The target is a META domain-containing protein from Rhodanobacteraceae.

Target sequence: MTETWQRVDGEWRLRLVHTDRIRRNPPAIALNPQDIDPWVGTYGNGDATYRIERHGLKISGQRSGKQPEILEAEARDVLFQPDNLYVRKVLQRDAGGKVTGFMDRDENSDRLWTRVDR

Starting nanobody (VHH), numbered sequentially along the chain: QLQLVESGGGLVQAGGSLRLSCTASGSTKSMGWFRQGPGKEREFVAYIFIDWDLTYYADSVKGRFTISRDNAKNTLYLQMNSLKSEDTAVYYCAAKRSPRSPNLVWGKGTRVTVSS

The two are predicted to dock like this:
Amino acid sequence: MTETWQRVDGEWRLRLVHTDRIRRNPPAIALNPQDIDPWVGTYGNGDATYRIERHGLKISGQRSGKQPEILEAEARDVLFQPDNLYVRKVLQRDAGGKVTGFMDRDENSDRLWTRVDR
Amino acid sequence: QLQLVESGGGLVQAGGSLRLSCTASGSTKSMGWFRQGPGKEREFVAYIFIDWDLTYYADSVKGRFTISRDNAKNTLYLQMNSLKSEDTAVYYCAAKRSPRSPNLVWGKGTRVTVSS
């Protein structure tokens, strides 16, 4: 997927073409539960928490104090939010393959969310 | 433009129950309830993804509040049981027309007061 960045109000933003058929969504792939379950759990960044849950083959995420959001997969270890295509969640693994967290990557910064429940 | 109209707020004694309603003027893909108590920031209460039929609750209301929807009437409900003084707030309905919408559309709010 080719992304175009544009400066808006002094910030870089992903430029989106408005309509579902011409918007440059990453190709969503279907994940099996065995590919989703490594994501499932609670992650921390400072005082905030982020909870990822599986509902059948569907994935939700929720920052503490906020409404939940739908997550879709661009790749096994990369999720995106259909309502905010500026953000990618990139799973972090140690040398043994154990999930240690995920990185929120957006136009302005990377934010590490560290697994806190396992 | 999507419009949301809440109703059902009022005065109720602690331990009582109240049901809020929110009627949407058009199609929605997700809807929820938020509240703002005295001197507090607006906070999430309950949310539903309509196409997934999935519901979410703030920890403070789990087991006491139930979110539901009448699709034929485009109406969202919040059944509030075992009310506590801490539930006193203005309750706001919020919705998105599309999963790709970046912002919630908000109602005007309805006041709930729980007396001890």

All structures and binding outcomes here are predicted from models of the binder and target together, and none has been measured.

The first design puts Phe49Asp into the starting nanobody, which serves as the parent until a design outranks it, and computed binding goes down sharply. In the parent, Phe49 lies against Pro68, Glu69 and Ile70 of a target loop. With aspartate there, the model finds no reliable placement for the binder. The mutation probably costs twice, removing a broad nonpolar surface and bringing a negative charge close to the target's Glu69.

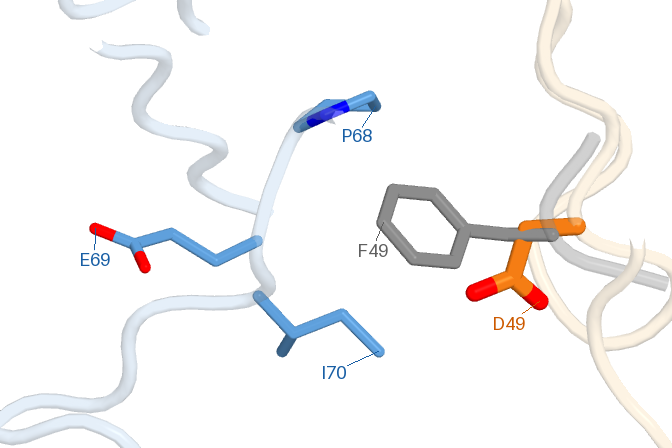
Phe49Asp overlaid on the parent's pose near target Pro68, Glu69 and Ile70, with the old side chain in gray, the new one in orange and target residues in blue. Dashes in these pictures mark polar contacts in a single prediction; the text counts only contacts that most of the models share.

With Arg100Trp + Pro102Val, computed binding stays about level. The binder's Arg100 only grazes target Asn25, Pro82 and Asp83, and tryptophan does no more than graze the last two. Valine, like the proline it replaces, sits at the fringe of target Asp83. Elsewhere, binder Phe44 gains contact with target Gly65 while binder Trp52 loses target Ile59. The added nonpolar bulk seems to find little to cover, and the parent is kept.

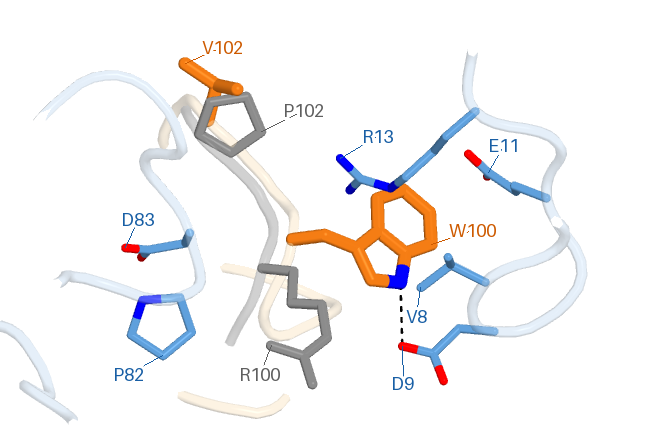
Arg100Trp + Pro102Val, with the parent overlaid on the new pose, near target residues including Arg13, Pro82 and Asp83.

Arg100Tyr + Ser101Arg leaves computed binding essentially unchanged. Tyrosine brushes the target's Asn25 and Pro82, and binder Trp52 again slips off target Ile59. The new Arg101 could in principle pair with target Asp83, but it stays as marginal as the serine was and forms no salt bridge. Neither mutation is carried forward.

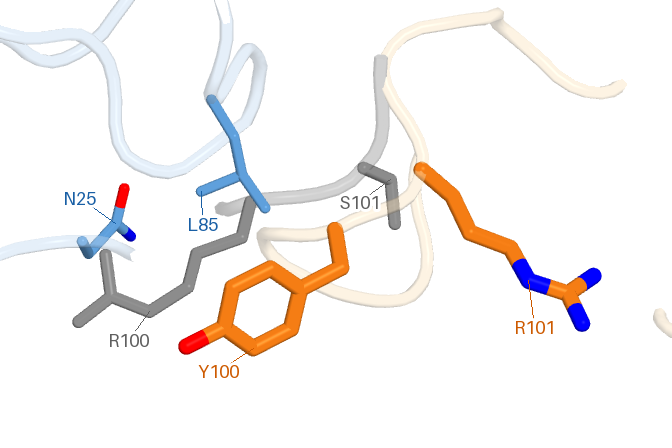
Arg100Tyr + Ser101Arg, with the parent overlaid on the new pose, near target Asn25 and Leu85.

Tyr47Phe + Phe49Arg sends computed binding far down. The parent's Tyr47 rests on target Gln67 and Pro68, next to the stretch that Phe49 covers, and the mutant has no dependable bound arrangement. Position 47 loses only a hydroxyl, whereas position 49 trades a flat ring for a flexible, charged chain. That makes arginine the likelier cause, even with the target's Glu69 nearby, although this design does not separate the two mutations.

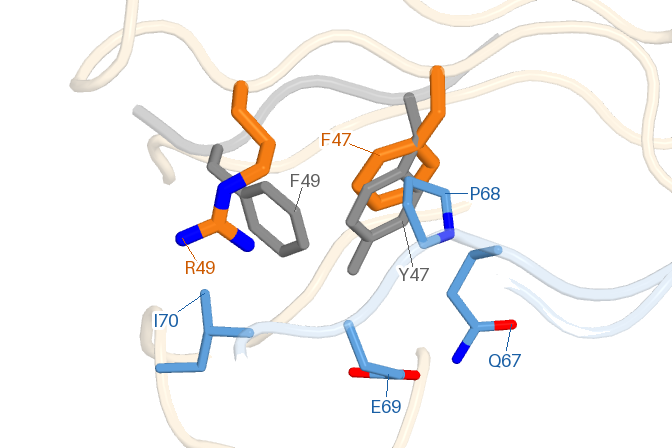
Tyr47Phe + Phe49Arg beside target Gln67, Pro68, Glu69 and Ile70.

For Tyr56Gln + Pro102Arg, computed binding is about the same as the parent's. Tyr56 hydrogen-bonds to His55 and Ser60 on the target's strands and leans on its Pro68. Glutamine bonds to target Glu53 and Ser60 while still touching His55 and Pro68, and Arg102 hardly reaches target Asp83. Binder Asp59 gains a salt bridge to target Arg51 and binder Leu104 settles against target Gln67, but Trp52 loses target Ile59. These rearranged contacts bring no net benefit, so the parent stays.

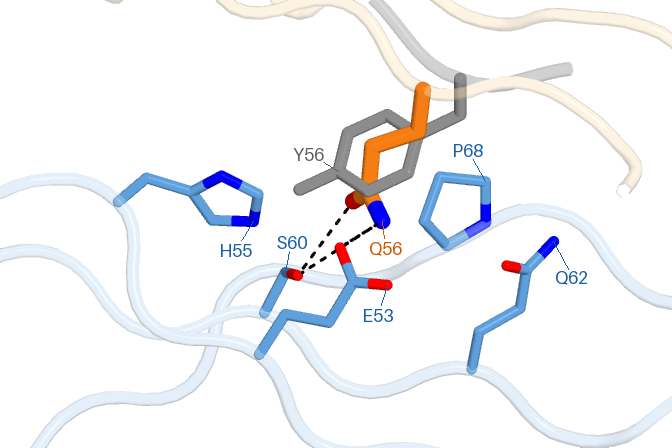
Tyr56Gln among target Glu53, His55, Ser60, Gln62 and Pro68.

The next design is Phe49Tyr + Lys96Gln, and its computed binding goes down steeply. It adds a hydroxyl to the ring that covers target Pro68 through Ile70, and it removes the charge that lets binder Lys96 form a salt bridge with target Asp83. The modelled complex is too uncertain to show new contacts, and either mutation or both could be responsible.

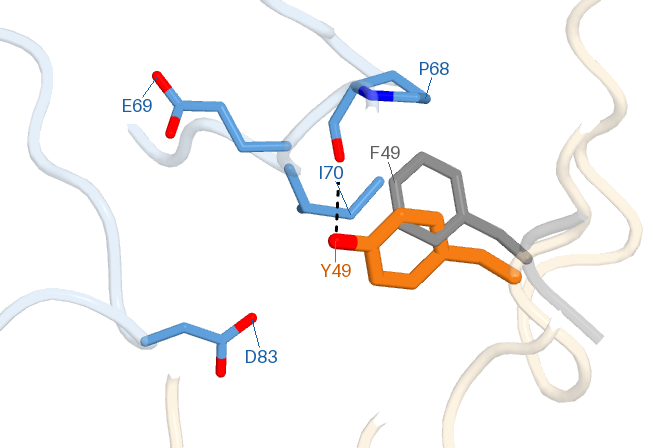
Phe49Tyr with target Pro68, Glu69, Ile70 and Asp83.

When Lys96Asn is made alone, computed binding goes down. The salt bridge to target Asp83 disappears, and the shorter, neutral asparagine finds no lasting partner. Binder Trp52 also loses its contact with target Ile59. As a single mutation, this gives direct evidence that the lysine contributes, most plausibly because it has both the reach and the charge to meet the aspartate.

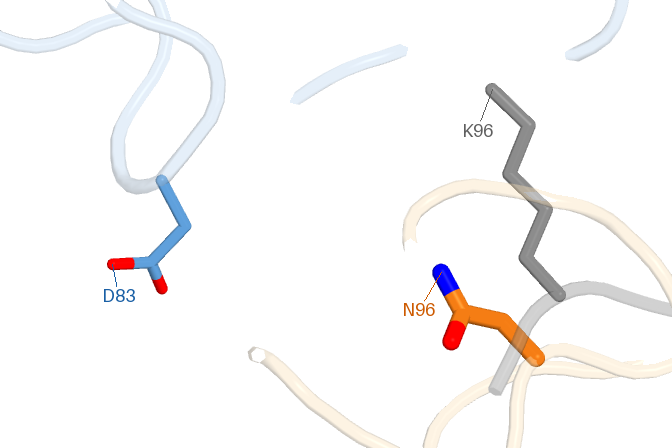
Lys96Asn opposite target Asp83.

Under Phe49Tyr + Tyr56Arg, computed binding goes down. Tyr49 keeps the packing on target Pro68, Glu69 and Ile70 and adds a hydrogen bond to the Pro68 backbone. Arg56 keeps the bonds to target His55 and Ser60 and adds a salt bridge to Glu53. Binder Lys29 also pairs with target Asp83, and binder Leu104 meets target Gln67. The contacts do not explain the decline, though the cost of stripping water from polar groups may outweigh the new bonds.

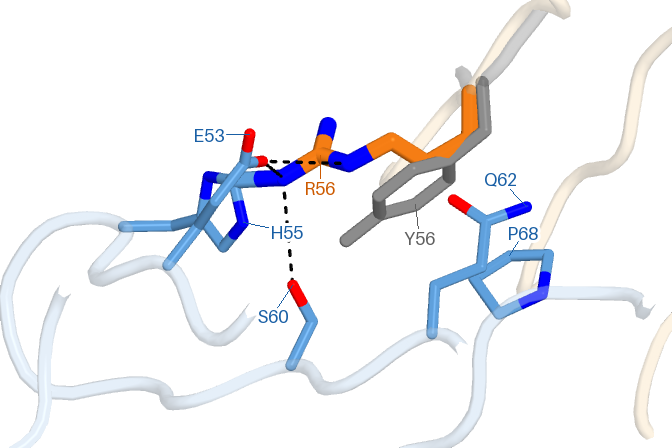
Tyr56Arg among target Glu53, His55, Ser60, Gln62 and Pro68.

Tyr47Asp + Leu54Ser takes computed binding a long way down. In the parent, Tyr47 covers target Gln67 and Pro68, and Leu54 lies against target His55. Both replacements are small and polar, and the binder no longer takes up a well-defined position. Lost packing is a reasonable explanation, but the share owed to each site is unknown.

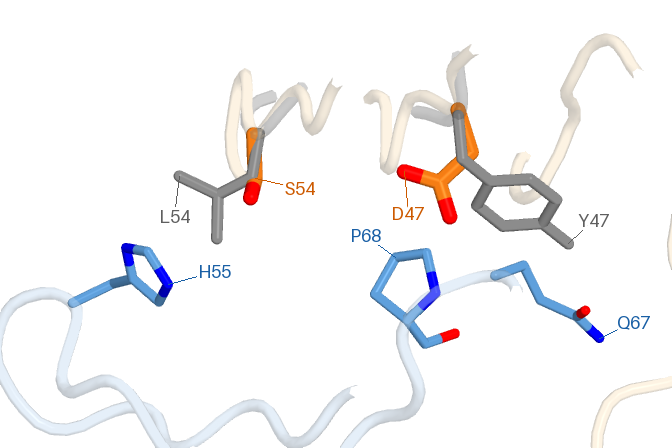
Tyr47Asp + Leu54Ser overlaid on the parent's pose near target His55, Gln67 and Pro68.

With Phe49Tyr + Pro99Tyr, computed binding goes down heavily. The parent's Pro99 only skims target Pro82 and Asp83, and the mutant cannot be placed with enough certainty to tell what either tyrosine does. Tyr49 has now fared poorly alongside three different mutations. This suggests that the target loop prefers a ring without a hydroxyl, although none of these designs tests that change alone.

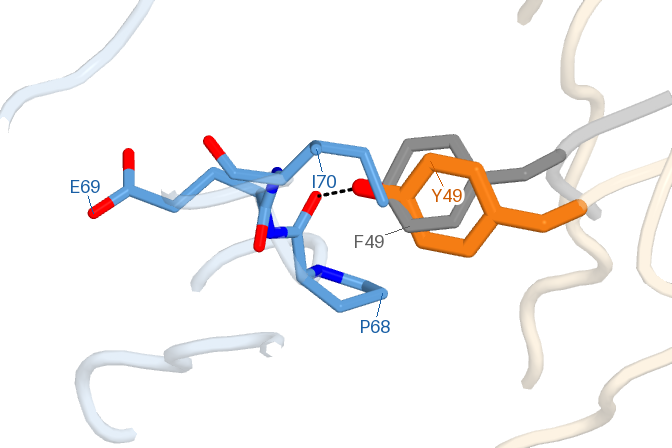
Phe49Tyr beside target Pro68, Glu69 and Ile70.

With Leu104Asn, computed binding goes up. Leucine scarcely reaches the target's Gln67, whereas asparagine hydrogen-bonds to it, and binder Tyr47 gains a hydrogen bond to the same residue. A glutamine amide can both donate and accept hydrogen bonds, so a small polar neighbor probably suits it better than a loosely placed hydrocarbon. The surrounding aromatic packing is preserved, and this design becomes the parent.

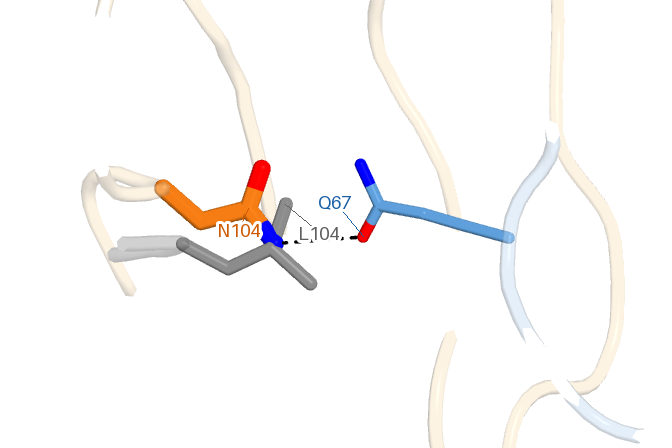
Leu104Asn next to target Gln67.

Adding Pro99Tyr + Pro102Lys brings computed binding down. In the new parent, Pro99 rests on target Ile70, and tyrosine does the same. Pro102 lightly touches target Asp83, but lysine makes no persistent contact despite its complementary charge. Such small contact changes say little about the cause. Replacing both prolines may leave the binder's loop more flexible and costlier to hold in place.

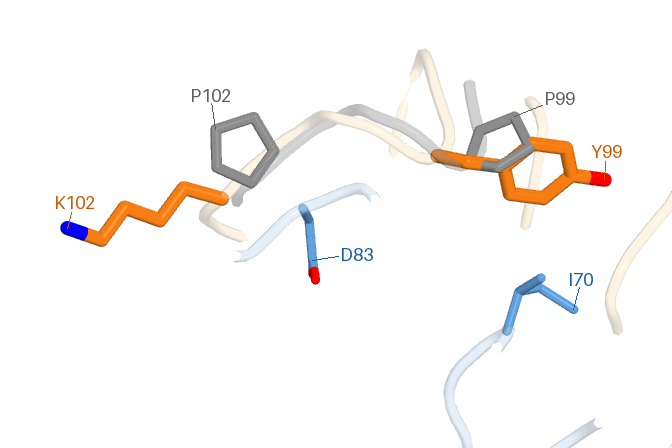
Pro99Tyr + Pro102Lys with target Ile70 and Asp83.

Trp52Gln + Lys96Arg drives computed binding down sharply. The binder's Trp52 spans target Lys58, Ile59 and Ile70, linking a strand to the loop, and glutamine holds on to none of them. Arg96 keeps the salt bridge to target Asp83 and adds another to Glu69. The loss of the large indole surface is therefore the likelier cause, and the extra charge pairing does not rescue the design.

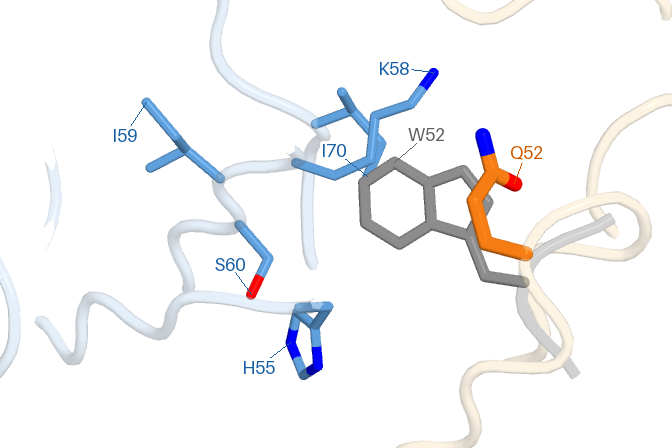
Trp52Gln among target His55, Lys58, Ile59, Ser60 and Ile70.

In the design carrying Pro99Asn + Ser101Asp, computed binding goes up. Asn99 lies on target Ile70 as the proline did, and Asp101 remains at the very edge of target Asp83, so the contacts offer no explanation. A change in the loop's preferred shape or overall charge could be involved. Neither mutation can be credited separately, and both join Asn104 in the parent.

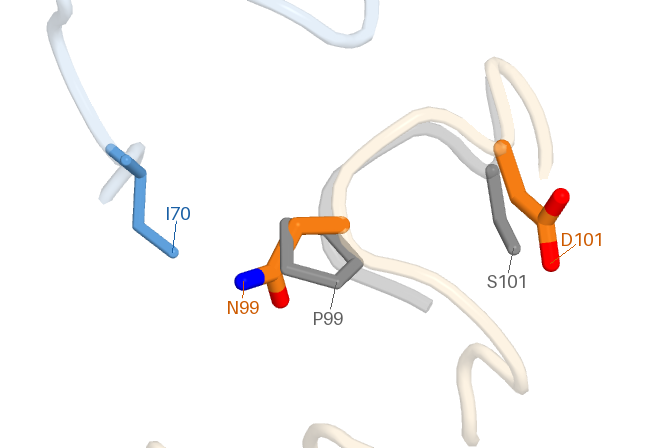
Pro99Asn + Ser101Asp near target Ile70.

Arg100Tyr on its own moves computed binding down. Arginine has only glancing contacts with target Asn25, Glu72, Pro82 and Asp83, while tyrosine sits more firmly on Asn25 and Pro82. However, binder Phe44 loses target Gly65 and binder Trp52 loses target His55, both contacts of the current parent. Arginine may offer a loose attraction to the nearby acidic residues. Its earlier replacements were neutral, but they came with other mutations and in another parent, so any such benefit depends on context.

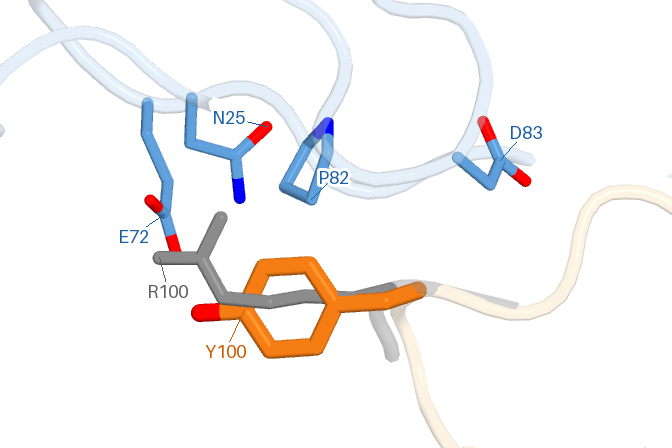
Arg100Tyr with target Asn25, Glu72, Pro82 and Asp83.

With Leu54Tyr + Tyr56Arg, computed binding goes far down. Tyr54 keeps leucine's contact with target His55 and adds hydrogen bonds to Glu53 and Ser60. Arg56 stays on target Pro68 and forms a salt bridge with Glu53, but it gives up tyrosine's bond to Ser60 and comes close to the target's positively charged Arg51. Binder Phe44 also loses target Gly65. Charge repulsion and crowding between two large side chains may outweigh the added bonds.

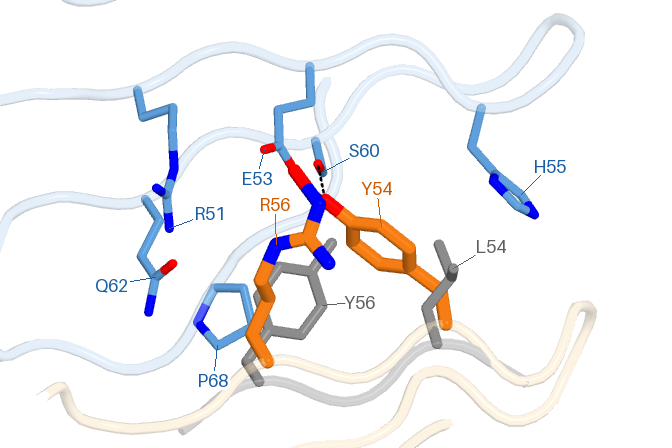
Leu54Tyr + Tyr56Arg among target Arg51, Glu53, His55, Ser60, Gln62 and Pro68.

At the same positions, Leu54Thr + Tyr56Phe makes computed binding go up. Threonine stays against target His55 and adds a hydrogen bond to it. Phenylalanine cannot bond to target Ser60 as tyrosine did, but its ring lies across His55, Ser60 and Pro68. Binder Trp52 gains contact with target Ser60, while Phe44 loses target Gly65. A compact polar residue beside a nonpolar ring appears to fit these strands well, and the two mutations enter the parent together.

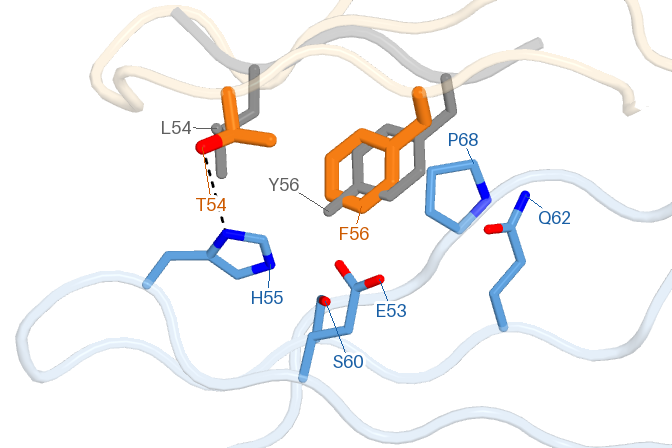
Leu54Thr + Tyr56Phe among target Glu53, His55, Ser60, Gln62 and Pro68.

From that parent, Thr54Tyr + Phe56His pulls computed binding down steeply. Tyr54 still touches target His55 but lacks threonine's hydrogen bond. The smaller, more polar His56 retains target Pro68 and lets go of His55 and Ser60. Both designs containing Tyr54 have fallen far, which hints that the site dislikes bulk, though each also changes position 56.

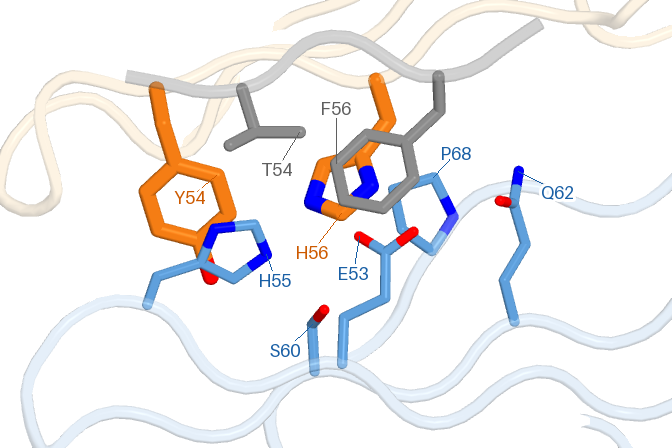
Thr54Tyr + Phe56His among target Glu53, His55, Ser60, Gln62 and Pro68.

For Phe49Arg + Pro102Val, computed binding goes down by a wide margin. The ring covering target Pro68, Glu69 and Ile70 is gone, and the model settles on no trustworthy complex. Pro102 makes only faint contact with target Asp83, and valine was tolerated there in an earlier design, so suspicion falls mainly on Arg49. The parent is retained.

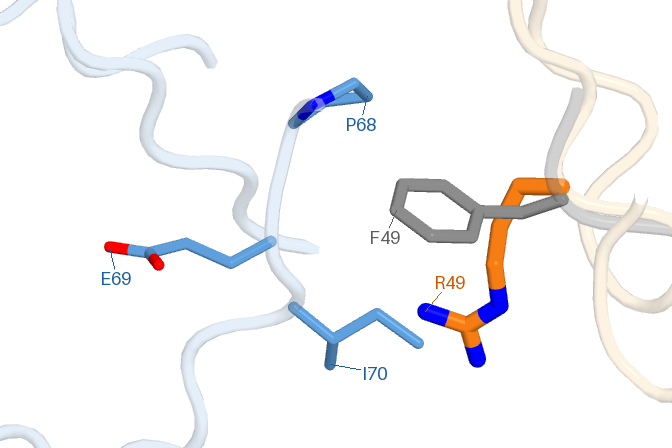
Phe49Arg overlaid on the parent's pose near target Pro68, Glu69 and Ile70.

The best design overall carries Leu54Thr + Tyr56Phe + Pro99Asn + Ser101Asp + Leu104Asn. Its computed binding is far above that of the starting nanobody, and its interface is predicted with confidence.

Final sequence: QLQLVESGGGLVQAGGSLRLSCTASGSTKSMGWFRQGPGKEREFVAYIFIDWDTTFYADSVKGRFTISRDNAKNTLYLQMNSLKSEDTAVYYCAAKRSNRDPNNVWGKGTRVTVSS

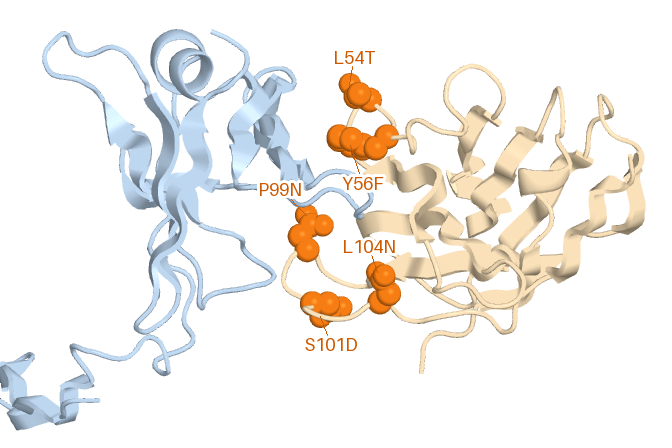
The whole final complex, with the target in pale blue, the binder in pale orange and the side chains that differ from the start as orange spheres.

The predictions favor a binder that covers the target's loop from Lys66 to Ile70 with aromatic side chains, supplied here by Phe34, Phe44, Tyr47 and Phe49, with Trp52 extending the cover onto the neighboring strands. Phenylalanine at binder position 49 is the best-supported preference, since every design that replaces it loses computed binding, even with tyrosine. Against target His55 and Ser60, the favored pair is a small hydrogen-bonding threonine at binder position 54 and a nonpolar phenylalanine at 56.

Around that core, the models reward a positive side chain at binder position 96 for target Asp83 and an asparagine at 104 for target Gln67. Asn99 and Asp101 are favored as a pair, for reasons the contacts do not reveal. Binder positions 100 to 102 are peripheral and tolerate some changes, although Arg100 is preferred to tyrosine once that pair is present.

The predictions argue against charge at binder position 49 and, less directly, against small polar replacements for Tyr47 or Trp52, tyrosine at 54, and arginine or histidine at 56, all of which were tested only with a second mutation. Extra salt bridges and hydrogen bonds are not enough reason to keep a mutation, because several designs gain them while computed binding goes down.